Researcher: This site mixes oily side chains with charges of both signs, so a binder has to cover the former without burying the latter unpaired. The target is a GIY-YIG domain-containing protein from Pseudomonadaceae, possibly just one domain of it.

The target sequence is MDIESIQIIPIEASDPKSFISDLKKIFESKEAEDAKSVVYFFLSKRPIPRLKSESRILYIGKTINTLKQRWLPNVEKLNSKNNRAFYEHIIQSYGGLQIGYIRSTDPRADERAAFKKYMETHLEFPPKSKVG

The starting design, a 92-residue minibinder, is SKKKEEILFKEAKKVAKEIGVKISDKDLRKIVREALRIVKRNKKHLGNLSIAHEMVVVLNFLFKYLRKKGIKVPGTASIIERVFEELKKKYS

Modeller: Every structure and outcome here is computed, and none has been tested by experiment. The binder meets the target mainly through helices 2, 3 and 4. Each design is compared with the best so far, the baseline.

Researcher: Would one expect the binder replacement V57G to bind less well than the baseline?

Modeller: Yes, much weaker binding is predicted. Val57, in helix 3, rests against the target's Phe125, and with glycine no reliable complex emerges. Glycine probably both uncovers that ring and loosens the helix.

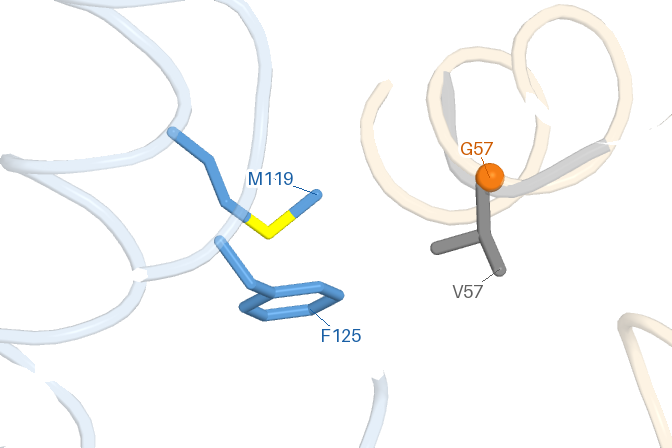
V57G near target Met119 and Phe125, with the old side chain gray, the new one orange and target residues blue. Here and below, any dashes link polar atoms that lie close in one sampled model; a bond that most other predictions lack is treated as absent in the text.

Researcher: What is the effect of I38L?

Modeller: Negative, in the prediction. Ile38, in helix 2, contacts the target's Val131, and the leucine design finds no dependable placement. Both side chains are equally large and oily, so branching probably matters.

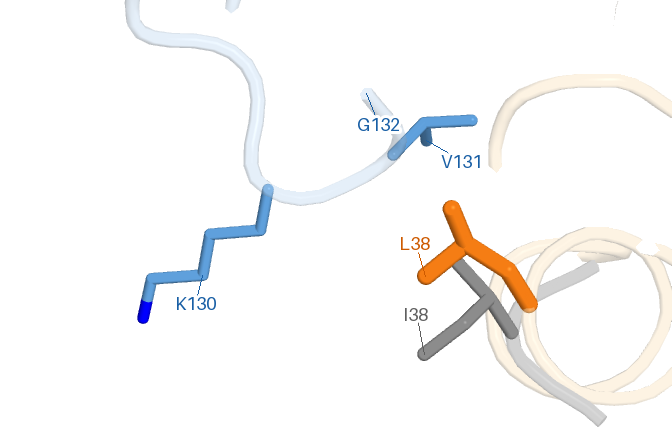
I38L beside target Lys130, Val131 and Gly132.

Researcher: Is F61Y with T76I a gain, a loss or neutral?

Modeller: A predicted gain, and it becomes the baseline. Before and after, binder position 61 in helix 3 only grazes the target's Val131, and position 76 in helix 4 only grazes its Leu51. Binder Asn48 even loses a backbone hydrogen bond to target Lys116, and binder Ala77 eases off Leu51. The contacts don't explain the gain, and neither replacement can take the credit alone.

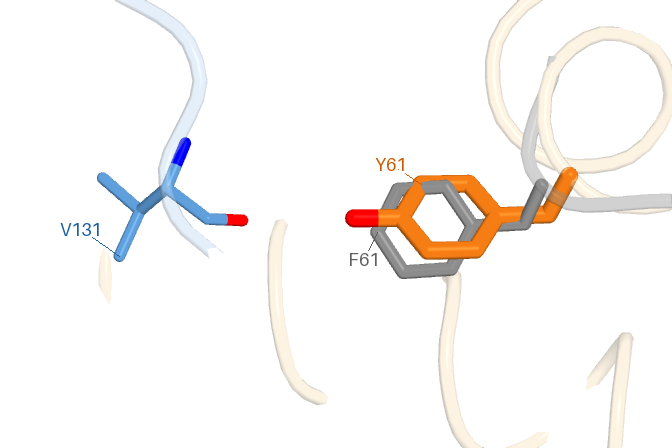
F61Y near target Val131.

Researcher: Would H45K with N60K compromise the binder's hold?

Modeller: Yes, severely, according to the model. In helix 2, His45 hydrogen-bonds to the target's Glu111 and lies against its Phe115; lysine keeps only Phe115. In helix 3, Lys60 gives up asparagine's hydrogen bond to the target's Leu123 backbone for one to Gly132 and a salt bridge with Glu124. The new links apparently don't repay the losses, though either replacement could be responsible.

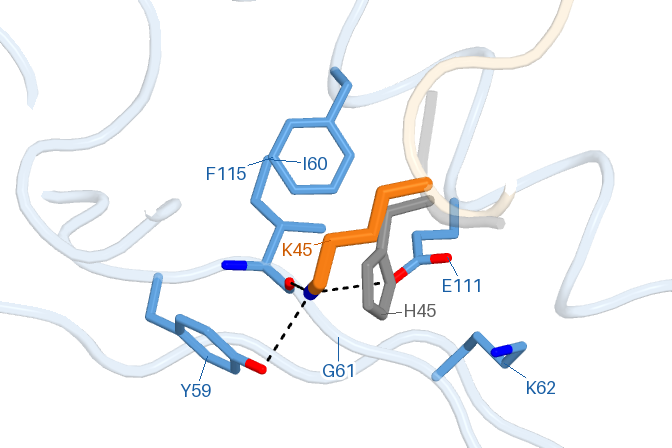
H45K among target Tyr59, Lys62, Glu111 and Phe115.

Researcher: Should we anticipate weaker binding from L49R?

Modeller: Yes, weaker binding is anticipated. Leu49, in a binder loop, leans on the target's Lys116, whereas arginine settles against nothing. Binder Asn42 also loses target Val131. A positive charge is plausibly unwelcome beside that lysine.

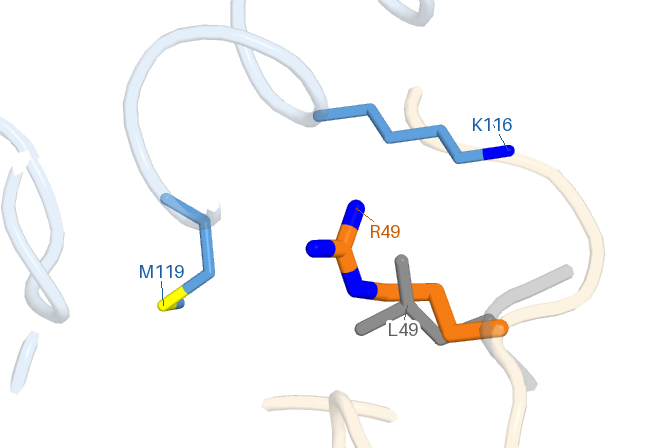
L49R near target Lys116 and Met119.

Researcher: What do A77M and F84I together do to binding?

Modeller: The predicted effect is strongly negative, with no trustworthy complex. In helix 4, Ala77 sits at the edge of the target's Leu51 and Leu123, and Phe84 lies against its Glu120. Methionine may crowd the interface, or isoleucine may fail to replace the flat ring.

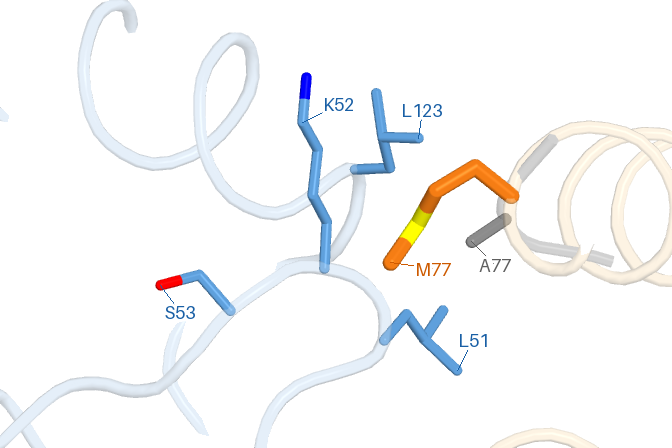
A77M near target Leu51, Lys52 and Leu123.

Researcher: How would you label E81D?

Modeller: A large predicted loss. Glu81, in helix 4, forms a salt bridge with the target's Lys52 and touches its Leu123. Aspartate keeps the charge, yet the model cannot place the binder with confidence. Being one carbon shorter, it probably lacks the reach, and it favors helices less.

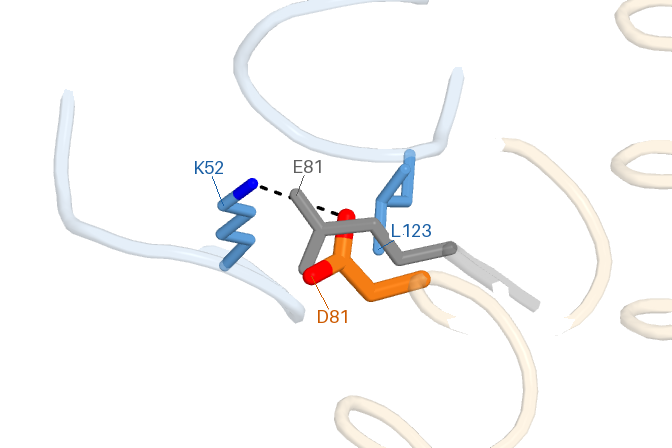
E81D beside target Lys52 and Leu123.

Researcher: Would H45W with I80L put the hold at risk?

Modeller: Yes, the hold is expected to suffer badly, and no clear binding arrangement remains. Tryptophan may be too bulky for His45's place by the target's Glu111 and Phe115. Leucine also reshapes the helix 4 contact that Ile80 makes with target Leu123, so the cause is unresolved.

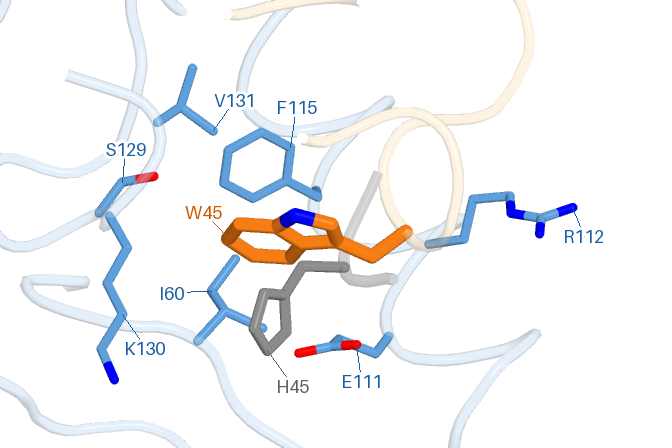
H45W among target Glu111, Arg112, Phe115 and Val131.

Researcher: Would the design with N42V and V56S bind less well?

Modeller: Yes, far less well in the prediction, which settles on no complex. Asn42, in helix 2, touches the target's Val131, and Val56, in helix 3, covers its Met119 and Leu123. Small, polar serine seems poor cover for that oily pair, but valine at 42 may also contribute.

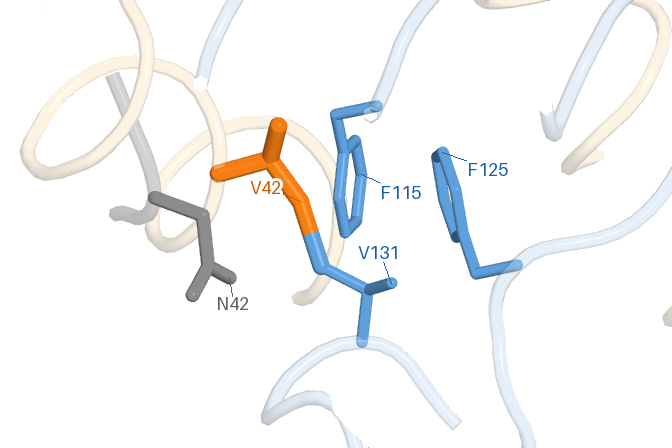
N42V near target Phe115, Phe125 and Val131.

Researcher: And the effect of K43Y with V56Y?

Modeller: Strongly negative, with no credible complex computed. Lys43, in helix 2, only brushes the target's Arg112, so suspicion falls more on the loss of Val56. Tyrosine may overfill the space by target Met119 and Leu123 that serine would underfill, although neither is seen alone.

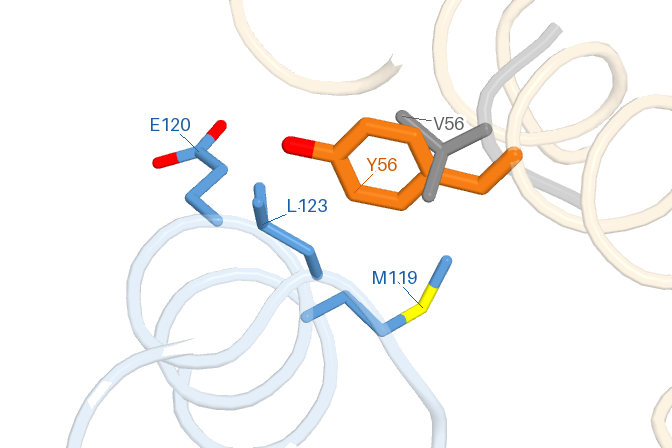
V56Y beside target Met119, Glu120 and Leu123.

Researcher: Gain, loss or neutral for H45R?

Modeller: A predicted gain, carried forward as the baseline. Arginine keeps histidine's packing against the target's Glu111 and Phe115, turns the Glu111 hydrogen bond into a salt bridge, and adds a hydrogen bond to Tyr59 on a target strand. Its broad, charged tip can serve several partners at once, which may set it apart from lysine.

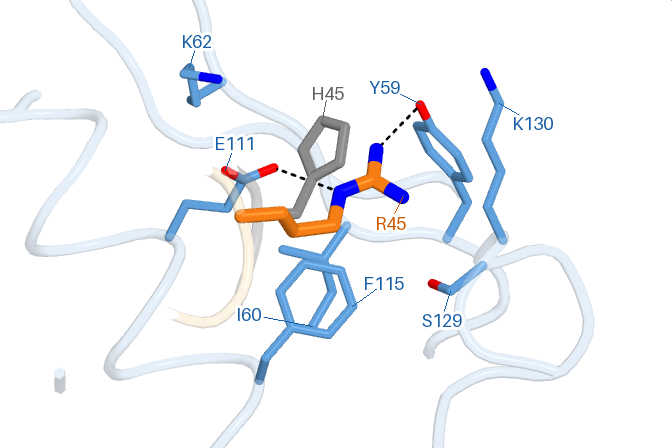
H45R among target Tyr59, Glu111, Phe115 and Ser129.

Researcher: Is L49V likely to weaken the hold?

Modeller: Yes, a weaker hold is predicted. In this baseline, binder Leu49 nestles against the target's Met119, while valine merely skims Lys116. Binder Arg45 trades its bond to target Tyr59 for one to the Ser129 backbone, and binder Ile38 loses target Val131. Given the arginine result too, position 49 seems to need both length and oiliness.

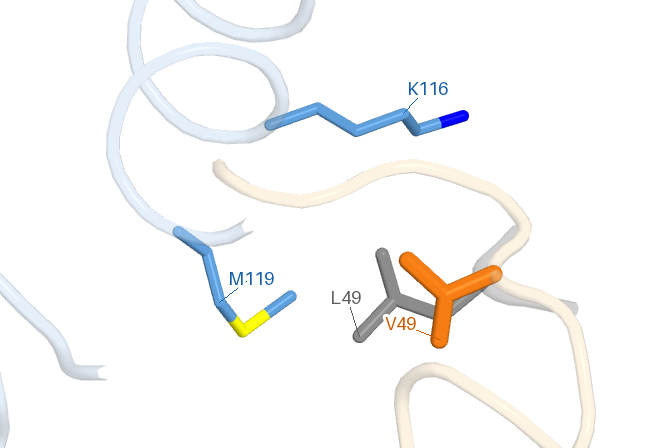
L49V near target Lys116 and Met119.

Researcher: Would one expect R45F to fall below the baseline?

Modeller: Yes, far below, with no convincing complex predicted. Phenylalanine might pack against the target's Phe115, but it cannot replace arginine's polar links to Glu111 and Tyr59. Packing alone appears insufficient here.

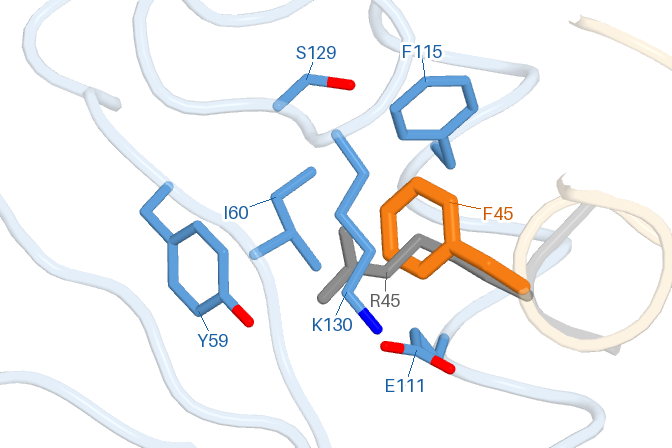
R45F among target Tyr59, Glu111 and Phe115.

Researcher: What does K44D do?

Modeller: Positive, as modelled, and this is the new baseline. Lys44, in helix 2, holds a positive charge near the target's Arg108. Aspartate forms salt bridges with both Arg108 and the target's Lys62, and keeps the backbone hydrogen bond to Arg112. Turning repulsion into attraction seems to outweigh its closeness to target Glu111. Binder Ile76 also settles onto target Leu51.

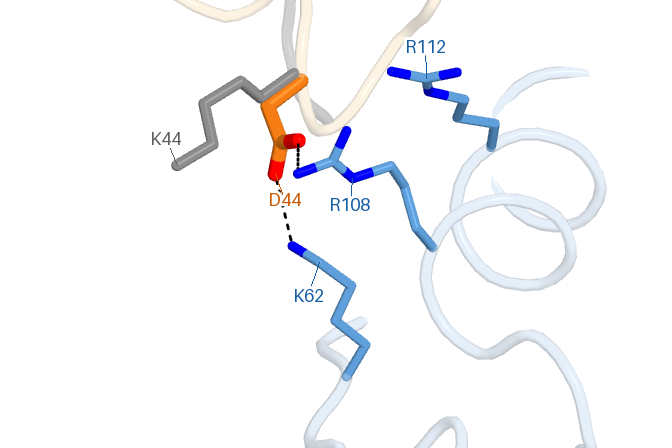
K44D with target Lys62, Arg108 and Arg112.

Researcher: Which label fits H53L with F84L?

Modeller: Neutral in the prediction, so the baseline stays. In helix 3, Leu53 keeps histidine's packing against the target's Lys116, Met119 and Glu120, but loses the Glu120 hydrogen bond. Leu84 only skims Glu120 and Leu123. Binder Leu49 and Val56 slip off Met119, and Ile76 off target Leu51. The hydrogen bond looks dispensable in this pairing, though the contacts don't show what offsets the losses.

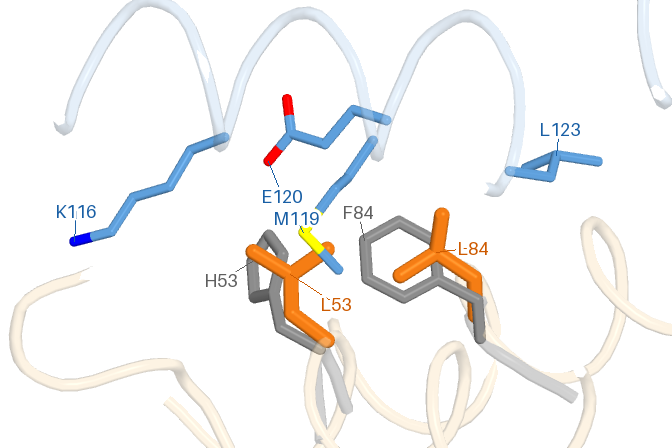
H53L and F84L near target Lys116, Met119, Glu120 and Leu123.

Researcher: Would K43P with F84L compromise the hold?

Modeller: Yes, the predicted hold is far worse, with no stable placement. Lys43 has little contact with target Arg112 to lose, but proline lacks the backbone hydrogen a helix needs. Since leucine in place of Phe84 is tolerated alongside H53L, a distorted helix 2 is the likelier cause.

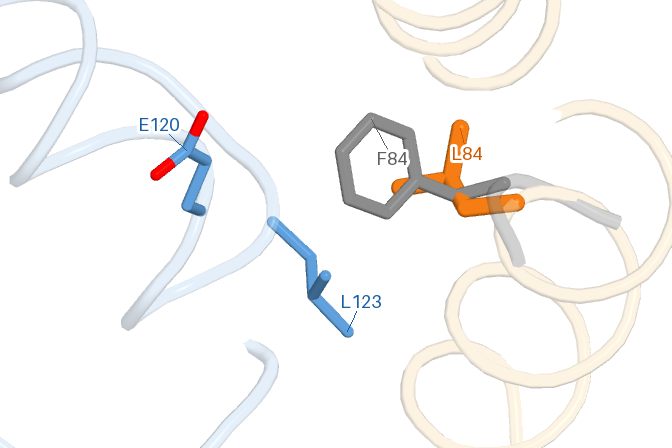
F84L laid onto the earlier design's pose, near target Glu120 and Leu123.

Researcher: Should A77L with F84Y bind less well?

Modeller: Yes, much weaker binding is expected. Ala77 now touches the target's Lys52, and leucine adds Leu51, while Tyr84 largely lets go of target Glu120. Binder Ile76 loses Leu51, and binder Asn60 loses target Glu124. The larger residue at 77 may displace its neighbor, but tyrosine could share the blame.

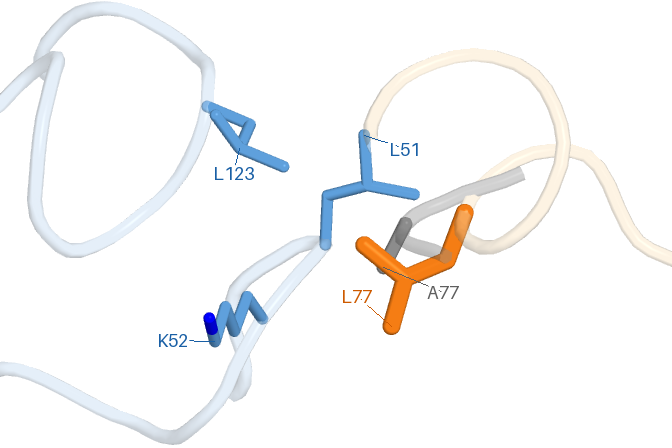
A77L beside target Leu51, Lys52 and Leu123.

Researcher: What is the effect of N42L?

Modeller: Negative, by the prediction. Asparagine touches the target's Val131, and leucine shifts to its Phe125 instead. An oily partner sounds suitable, so the contacts explain little, unless Val131 matters more from this position.

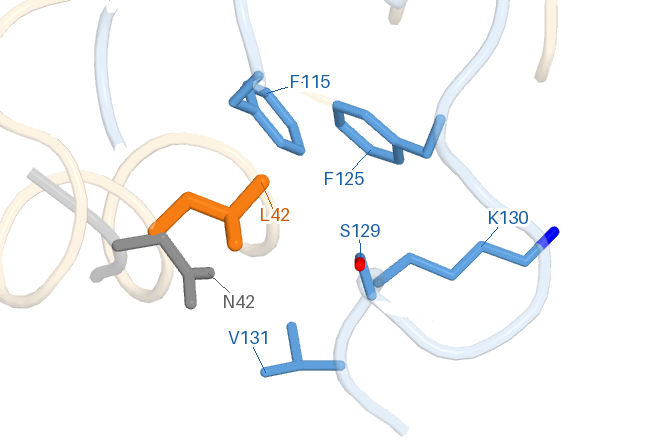
N42L among target Phe115, Phe125 and Val131.

Researcher: How would you classify A77I?

Modeller: A large predicted loss. Isoleucine keeps alanine's contact with the target's Lys52 and adds Leu51, but binder Asn60 again loses target Glu124. This replacement stands alone and agrees with the methionine and leucine designs, suggesting that bulk at 77 disturbs the wider fit.

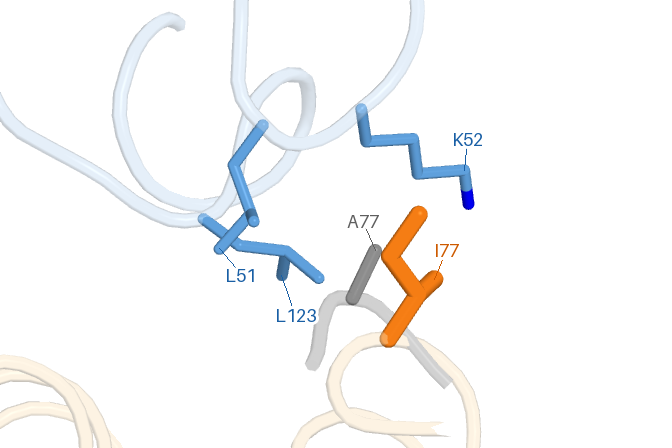
A77I beside target Leu51, Lys52 and Leu123.

Researcher: Which design is best overall?

Modeller: The one carrying K44D, H45R, F61Y and T76I. It has a confidently modelled interface and is predicted to bind far better than the start.

Its sequence is SKKKEEILFKEAKKVAKEIGVKISDKDLRKIVREALRIVKRNKDRLGNLSIAHEMVVVLNYLFKYLRKKGIKVPGIASIIERVFEELKKKYS

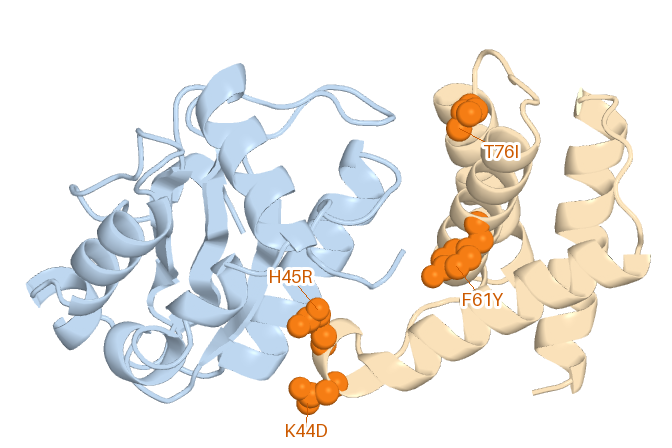
The final complex, with the target pale blue, the binder pale orange and side chains that differ from the start as orange spheres.

Researcher: So what does this target want from a binder?

Modeller: The predictions favor charges of the right sign and reach: binder Asp44 for target Lys62 and Arg108, Arg45 for target Glu111 and Tyr59, and Glu81 for target Lys52.

They also favor closely fitted oily side chains: binder Ile38 on target Val131, Leu49 on Met119, and Val57 on Phe125. Binder Leu46, Val56 and Ile80 complete the cover over target Phe115, Met119 and Leu123, though none is varied alone. Tyr61 and Ile76 are supported only as a pair. Asn42 is preferred to leucine, while 53 and 84 tolerate leucine together.

The predictions argue against bulk at 77, a positive charge at 44 or 49, phenylalanine at 45, shorter side chains at 49, 57 or 81, and probably proline within helix 2. Even a swap as mild as isoleucine to leucine at 38 carries a predicted cost.